Designing a minibinder against a bacterial HyaD/HybD family hydrogenase maturation endopeptidase

The starting design is a helical minibinder of 74 residues: SLMDIFYKMKPFFKRLKEEIKKYDTREEVRAYLLREIERFLDEAFKDNPDKELRAALRRLMRVAAENLIYMKFR

Its target is this bacterial endopeptidase sequence: MNALILGVGNILLGDEGVGIRVVEELENRYAFPEEIMVLDGGTAGIELLRYIEGRDLLIVIDAMRADLTPGTVFRVEDEDVPKRFMSRISPHQIGLSDLLAAGILTDQIPKRMILFGIEPESMTTGIVLSDSVNGSVDKIITAILAELDEAGYASPIPHPSPRPSRFWS

Folding the sequences together gives this model.
Amino acid sequence: MNALILGVGNILLGDEGVGIRVVEELENRYAFPEEIMVLDGGTAGIELLRYIEGRDLLIVIDAMRADLTPGTVFRVEDEDVPKRFMSRISPHQIGLSDLLAAGILTDQIPKRMILFGIEPESMTTGIVLSDSVNGSVDKIITAILAELDEAGYASPIPHPSPRPSRFWS
Amino acid sequence: SLMDIFYKMKPFFKRLKEEIKKYDTREEVRAYLLREIERFLDEAFKDNPDKELRAALRRLMRVAAENLIYMKFR
């Protein structure tokens, strides 16, 4: 049984960095067993699908506008995830949604896929999350851990003292 | 619709995955896949002038082609 937790976004664009922040917080707070990989999608680059191939469960975290109150966390699963990504494809650049859609076309994405989207407050330059989005980080982490438990994965071991973030503390 | 085209692409790539088994090099496979992608797009967009959507789908389909190449030669 093999899971990937993938954070997506751009840490230099405020709330668009939330996916990366969640995975950093997960690794700061917990030691994950070998069957659960936590990955900063920014470090995977174009090779992302090689990390995804062969997984039984994929969990993605990303800032995503859905006309909700800023900081609202929403969950999309399985065949509904491509519908969210296809509406955002761009003729100019390949983004994560394009890579995930391509993986679905070539049968490289596990059928069990969960997207946690977070409604951003506003686009700002810098590395700081808005208060509304930052306030949702714990909710997202709790939801991720619940998904792993429901799927039968071993509980990760909490660190006794969470380490400060690499990007700020 | 965009989703209609997307779901036509699934059986298209399933068929291409089988067809590329007959080629021996990445260069042969890539050339074959790029030709087939353009043929698919020509048919899908023959009555649709949306150049931006066509370009977005071409980019997506080229990523999918690279995935097939990776899978074949890994």

The binder's first helix rests against target P82, K83, M86 and L105. Its third helix runs from the target loop at P91 to I94, along the target helix bearing D98 to T106, and on toward target R50, E53 and Q108. All structures and outcomes here are computed predictions, plausible but untested by experiment. Each step makes one or more replacements in the incumbent, the best design so far.

Problem 1. Binder A55 grazes target P91, and binder R74 forms a salt bridge with target E53. What do A55→L and R74→E do together?

Solution. Predicted affinity is about the same, and the incumbent stays. L55 packs against target P91 and binder A56 gains target S90, while E74 has no lasting contact. Gains and losses may cancel, or neither may matter much.

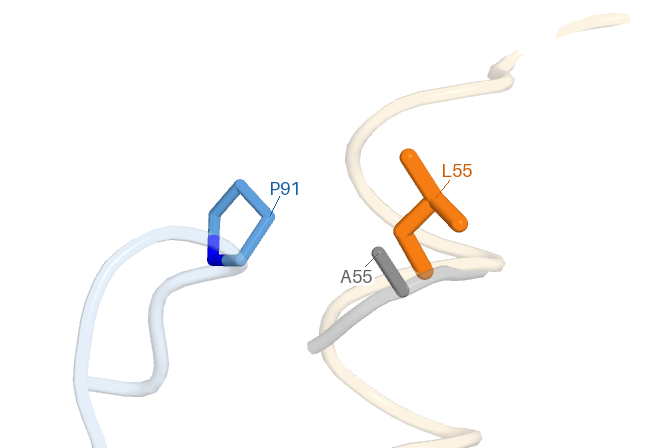
A55→L beside target P91, with the old side chain gray, the new one orange and target residues blue. In every panel, a dashed line is a polar contact in that particular model; the description keeps to bonds found in a majority of the models.

Problem 2. Binder M71 lies against target Q108. How does M71→L fare?

Solution. It ranks about level and is not kept. Leucine also touches target Q108, apparently doing much the same job, while the hydrogen bond from binder N67 moves from target Q108 to T106.

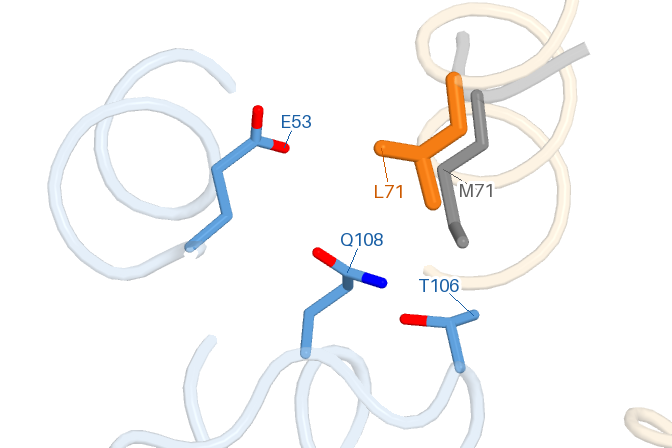
M71→L with target E53, T106 and Q108.

Problem 3. Binder M9 touches target L105, and binder Y70 leans on target R50. What follows from M9→I with Y70→F?

Solution. Computed binding goes down, and the pair is dropped. The binder cannot be placed reliably, so contacts do not reveal whether the branched isoleucine or the missing hydroxyl is responsible.

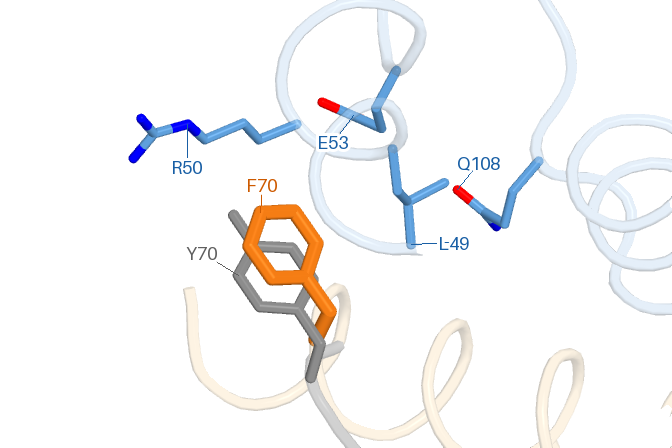
Y70→F with target L49, R50, E53 and Q108.

Problem 4. In the first helix, binder M3 contacts target K83 and M86. What does M3→G do?

Solution. The variant ranks lower, so M3 stays. Glycine has no steady contact, and along the third helix some interactions appear while others vanish. Lost packing and glycine's poor helix-forming tendency are both plausible causes.

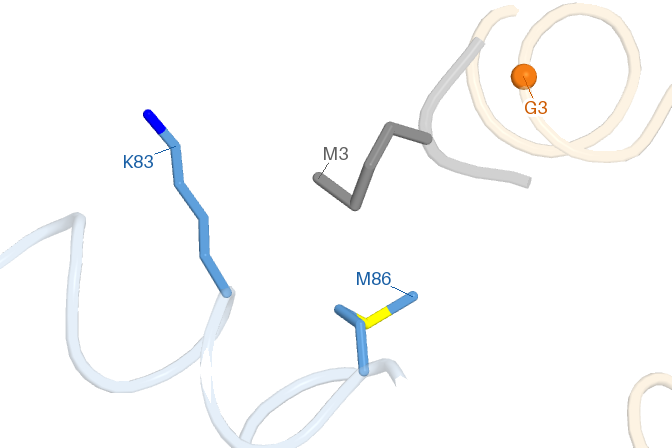
M3→G with target K83 and M86.

Problem 5. Binder L68 sits against target T106. What is the effect of L68→F?

Solution. Predicted binding is weaker, and leucine is retained. No dependable bound arrangement emerges; the aromatic ring may be too bulky for the space beside target T106.

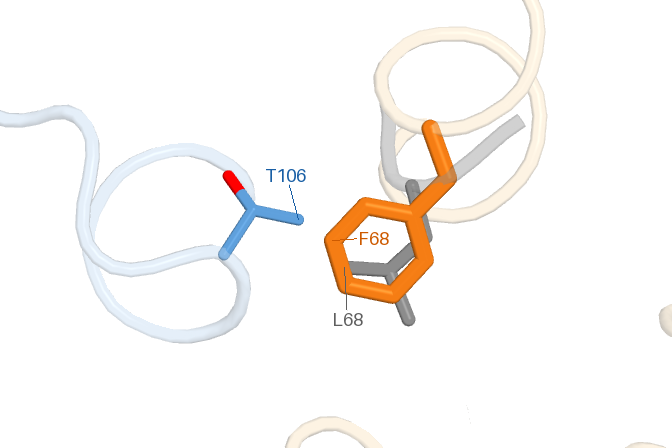
L68→F beside target T106.

Problem 6. Binder N67 touches target T106 and Q108, hydrogen bonding to the latter. What happens with N67→Q?

Solution. Computed binding is essentially unchanged, and N67 stays. The longer amide contacts target L49 and T106 and hydrogen bonds to target E53, while binder R59 gains a salt bridge to target D98 and loses its packing on H92. This looks like an even exchange of partners.

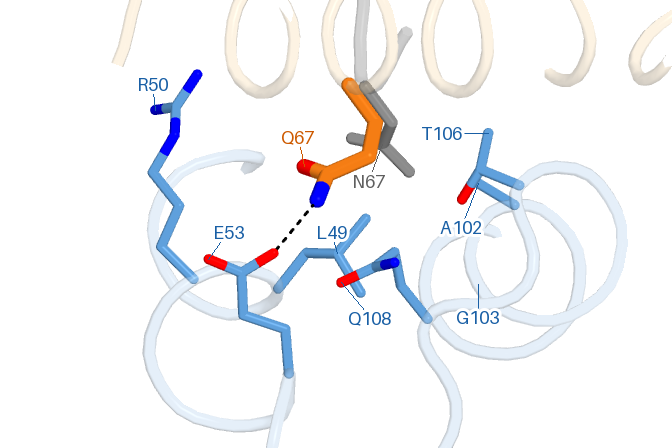
N67→Q with target L49, E53, T106 and Q108.

Problem 7. Binder R59 lies along target P91 to I94, hydrogen bonding to the backbone of P91 and H92. How does R59→K compare?

Solution. Predicted affinity increases, and this becomes the incumbent. K59 hydrogen bonds to the target backbone at S90 and Q93 and forms a salt bridge with target D98, while binder A56 gains target S90. Lysine's compact charged tip probably fits between the loop carbonyls and the acid better than arginine's broad one.

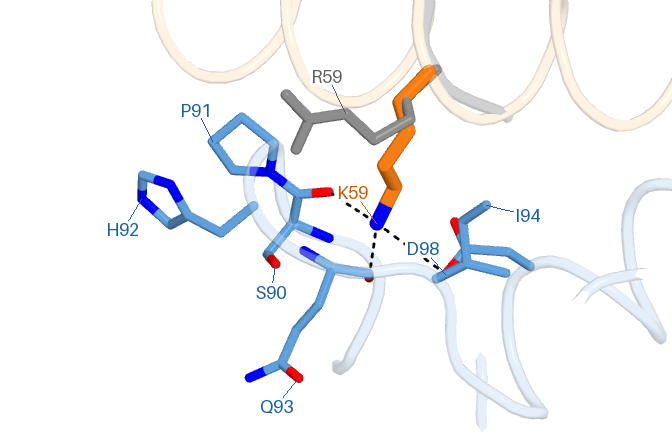
R59→K with target S90 to I94 and D98.

Problem 8. Binder L60 nestles among target D98, A101, A102 and L105. What does L60→F bring?

Solution. The design ranks far lower and is discarded. It has no reliable placement on the target. Leucine sits over small alanines at the center of the interface, where a rigid ring could push the helices apart.

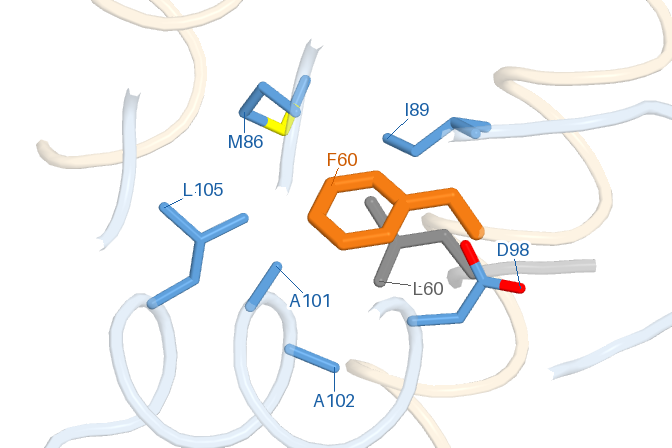
L60→F with target M86, I89, D98, A101, A102 and L105.

Problem 9. Binder M71 still rests on target Q108. What about M71→I?

Solution. This variant is expected to be a stronger binder, and I71 is carried forward. Its partner remains target Q108, so the contacts do not explain the gain. Since leucine makes no difference in step 2, isoleucine's particular shape may matter, although the incumbent has also changed since then.

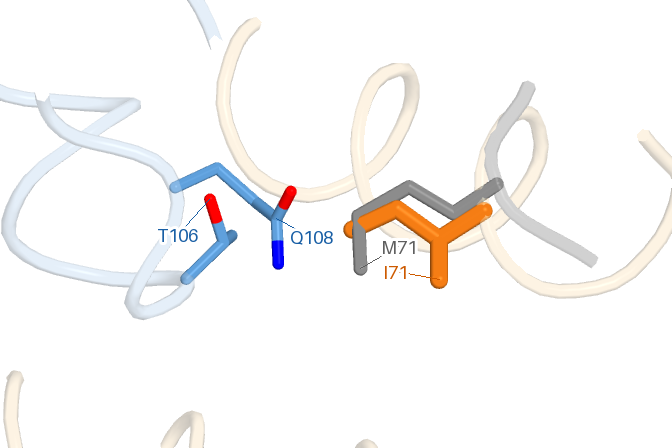
M71→I with target T106 and Q108.

Problem 10. Binder Y70 packs against target R50. What is the result of Y70→E?

Solution. Predicted affinity decreases, so tyrosine stays. Glutamate finds no steady partner, despite being opposite in charge to target R50. The ring's packing surface is probably worth more here, and nearby target E53 may repel an acid.

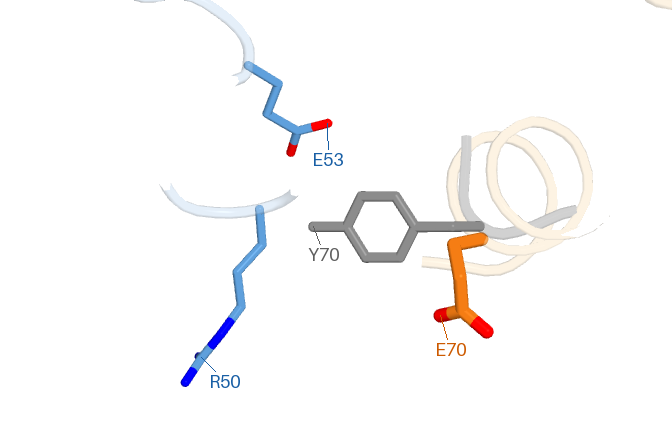
Y70→E with target R50 and E53.

Problem 11. Binder M9 touches target L105, while binder N67 now contacts target L49 and hydrogen bonds to T106. How do M9→V and N67→G fare together?

Solution. Computed binding goes down sharply, and neither is kept. The modelled complex is too uncertain to show contacts. Both replacements shorten an interface side chain and are less favorable in a helix, but their effects cannot be separated.

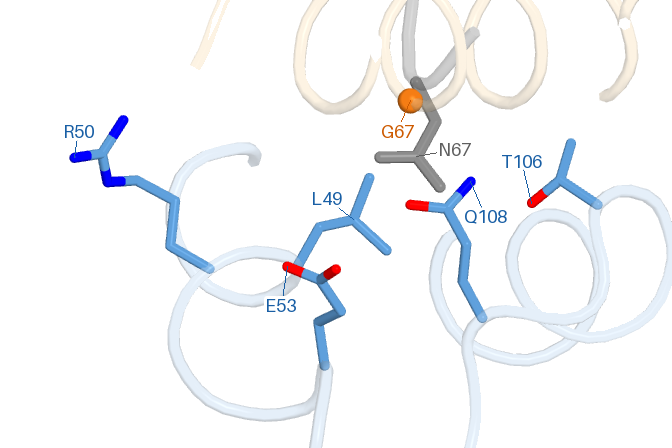
N67→G with target L49, R50, E53, T106 and Q108.

Problem 12. Binder E52 now only brushes target P91. What does E52→Y change?

Solution. Predicted binding is stronger, and Y52 joins the incumbent. It packs against target S90 and P91, although binder K59 loses target P91 and binder L60 loses target L105. Aromatic rings often stack well on proline, a likely source of the gain.

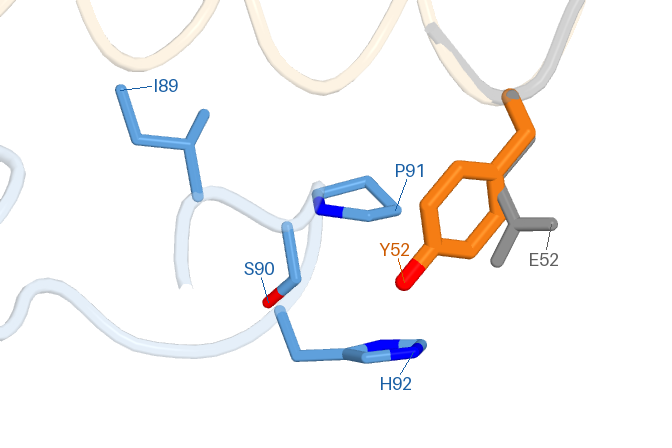
E52→Y with target I89, S90, P91 and H92.

Problem 13. Neither binder Y7 nor binder L57 has a lasting target contact. What comes of Y7→N with L57→M?

Solution. The pair ranks higher, and both are adopted. N7 still has no steady partner, and M57 only skims target I89. Binder L60 regains target L105, while binder K59 stops packing on target Q93. These small shifts offer no clear explanation, and neither replacement can take the credit alone.

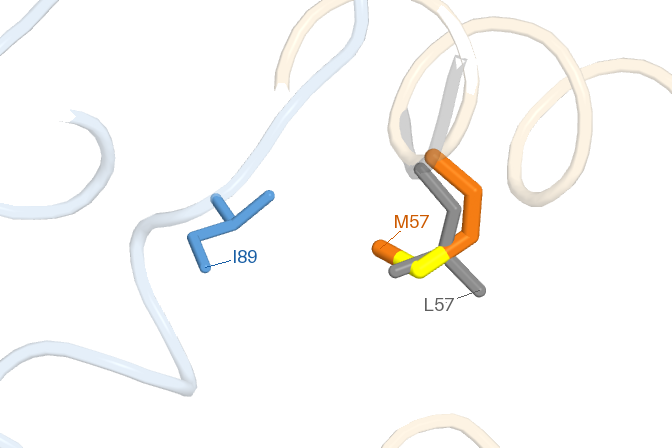
L57→M beside target I89.

Problem 14. Binder K59 hydrogen bonds to the target backbone at S90, H92 and Q93, touches target P91 and I94, and pairs with target D98. What does K59→A do?

Solution. Predicted affinity decreases greatly, and K59 is retained. No trustworthy bound structure results. A methyl group can supply neither the hydrogen bonds nor the charge, which suggests that lysine is an anchor.

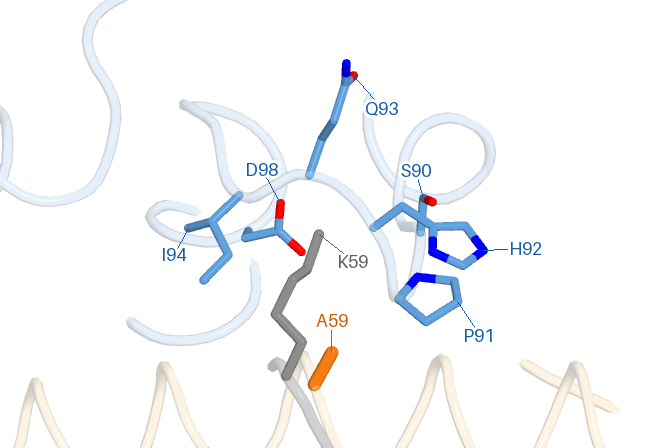
K59→A with target S90 to I94 and D98.

Problem 15. Binder F13, in the first helix, presses on target L105. How does F13→R turn out?

Solution. The variant is expected to be a much weaker binder and is set aside. Its position on the target is uncertain. Arginine probably disrupts the nonpolar cluster around target L105, and it may unsettle the binder's own fold.

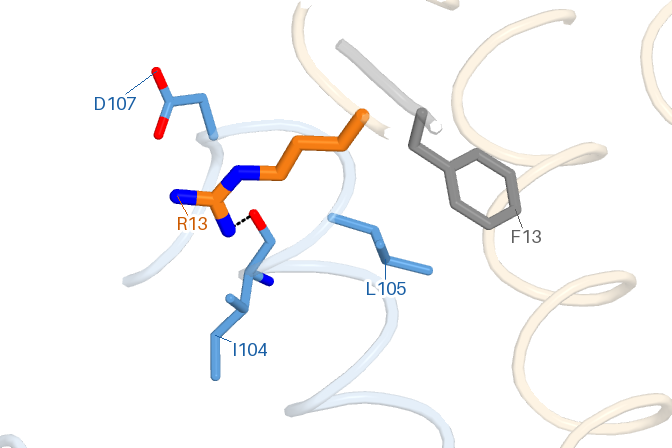
F13→R with target I104, L105 and D107.

Problem 16. Binder A56 tucks against target I89, S90 and P91. What is the effect of A56→V?

Solution. Predicted binding is far weaker, so alanine stays. Valine touches the same residues, but binder A55 loses target P91 and binder E66 loses target I46. The extra bulk may wedge the third helix out of position.

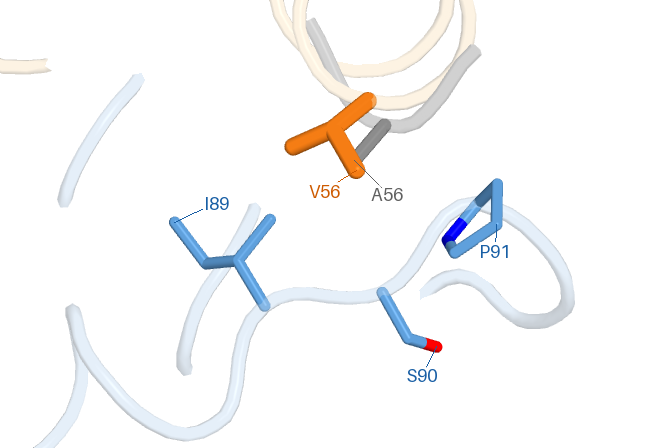
A56→V with target I89, S90 and P91.

Problem 17. Binder K59 still links the target loop backbone with target D98. What does K59→R do in the present incumbent?

Solution. It ranks far lower, and lysine remains. Arginine packs along the target loop and hydrogen bonds to its backbone at P91, H92 and Q93, but lacks the bond to S90 and the salt bridge with D98. Arginine does reach target D98 in steps 4 and 6 without a net gain, so lysine's advantage probably lies in its whole geometry rather than the salt bridge alone.

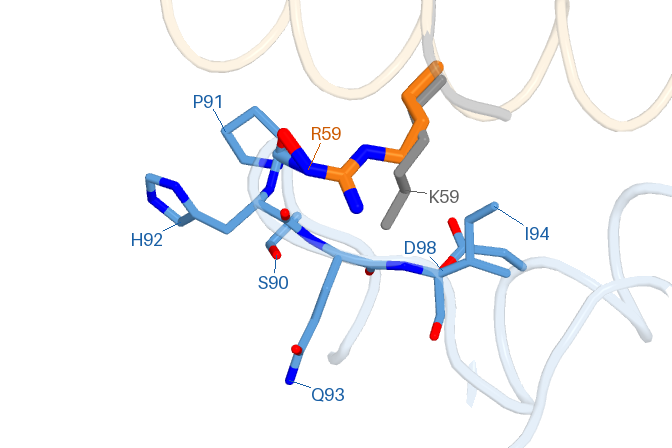
K59→R with target S90 to I94 and D98.

Problem 18. Binder L68 contacts target T106, and binder R74 now makes only glancing contact with target E53 and Q108. What follows from L68→I with R74→A?

Solution. Computed binding goes down, and the incumbent stands. I68 keeps target T106, while A74 has no steady partner. Binder K17, V63 and I71 gain contacts, but binder A64 loses target L105 and binder E66 loses target I46. The helix may sit less favorably, though either replacement could be responsible.

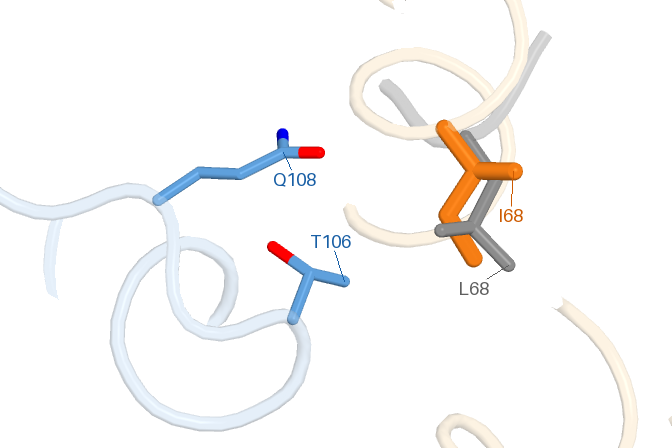
L68→I with target T106 and Q108.

The best design overall carries Y7→N, E52→Y, L57→M, R59→K and M71→I. It ranks far higher than the start, and its interface is predicted with confidence.

Its sequence is: SLMDIFNKMKPFFKRLKEEIKKYDTREEVRAYLLREIERFLDEAFKDNPDKYLRAAMRKLMRVAAENLIYIKFR

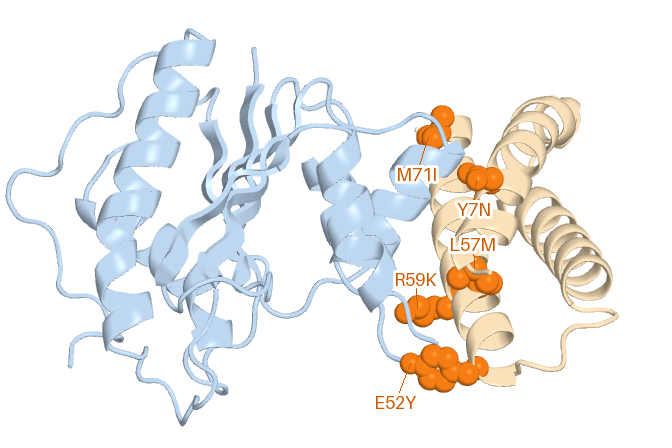
The whole final complex, with the target pale blue, the binder pale orange and side chains that differ from the start as orange spheres.

The predictions favor a binder that closely matches the target loop from I89 to I94. Binder position 59 calls for lysine, which engages both the loop backbone and target D98; alanine and arginine each rank far lower. Beside it, binder position 56 favors small alanine over valine, and position 52 favors tyrosine against target P91.

Along the neighboring target helix, the predictions favor nonpolar side chains of the right size. Binder L60 covers target A101 and A102, with binder V63 and A64 alongside. Binder F6, M9 and F13 gather around target L105, binder L68 meets target T106, and binder M3 reaches target M86. Toward the binder's end, position 67 accepts asparagine or glutamine, position 70 favors tyrosine against target R50, and position 71 favors isoleucine against target Q108.

The changes to avoid in the binder, by these predictions, are phenylalanine at 60 or 68, arginine for the ring at 13, glutamate for the ring at 70, and glycine at a helical contact such as position 3. Even similar side chains need separate evaluation, because their exact shape appears to matter as much as their chemical class.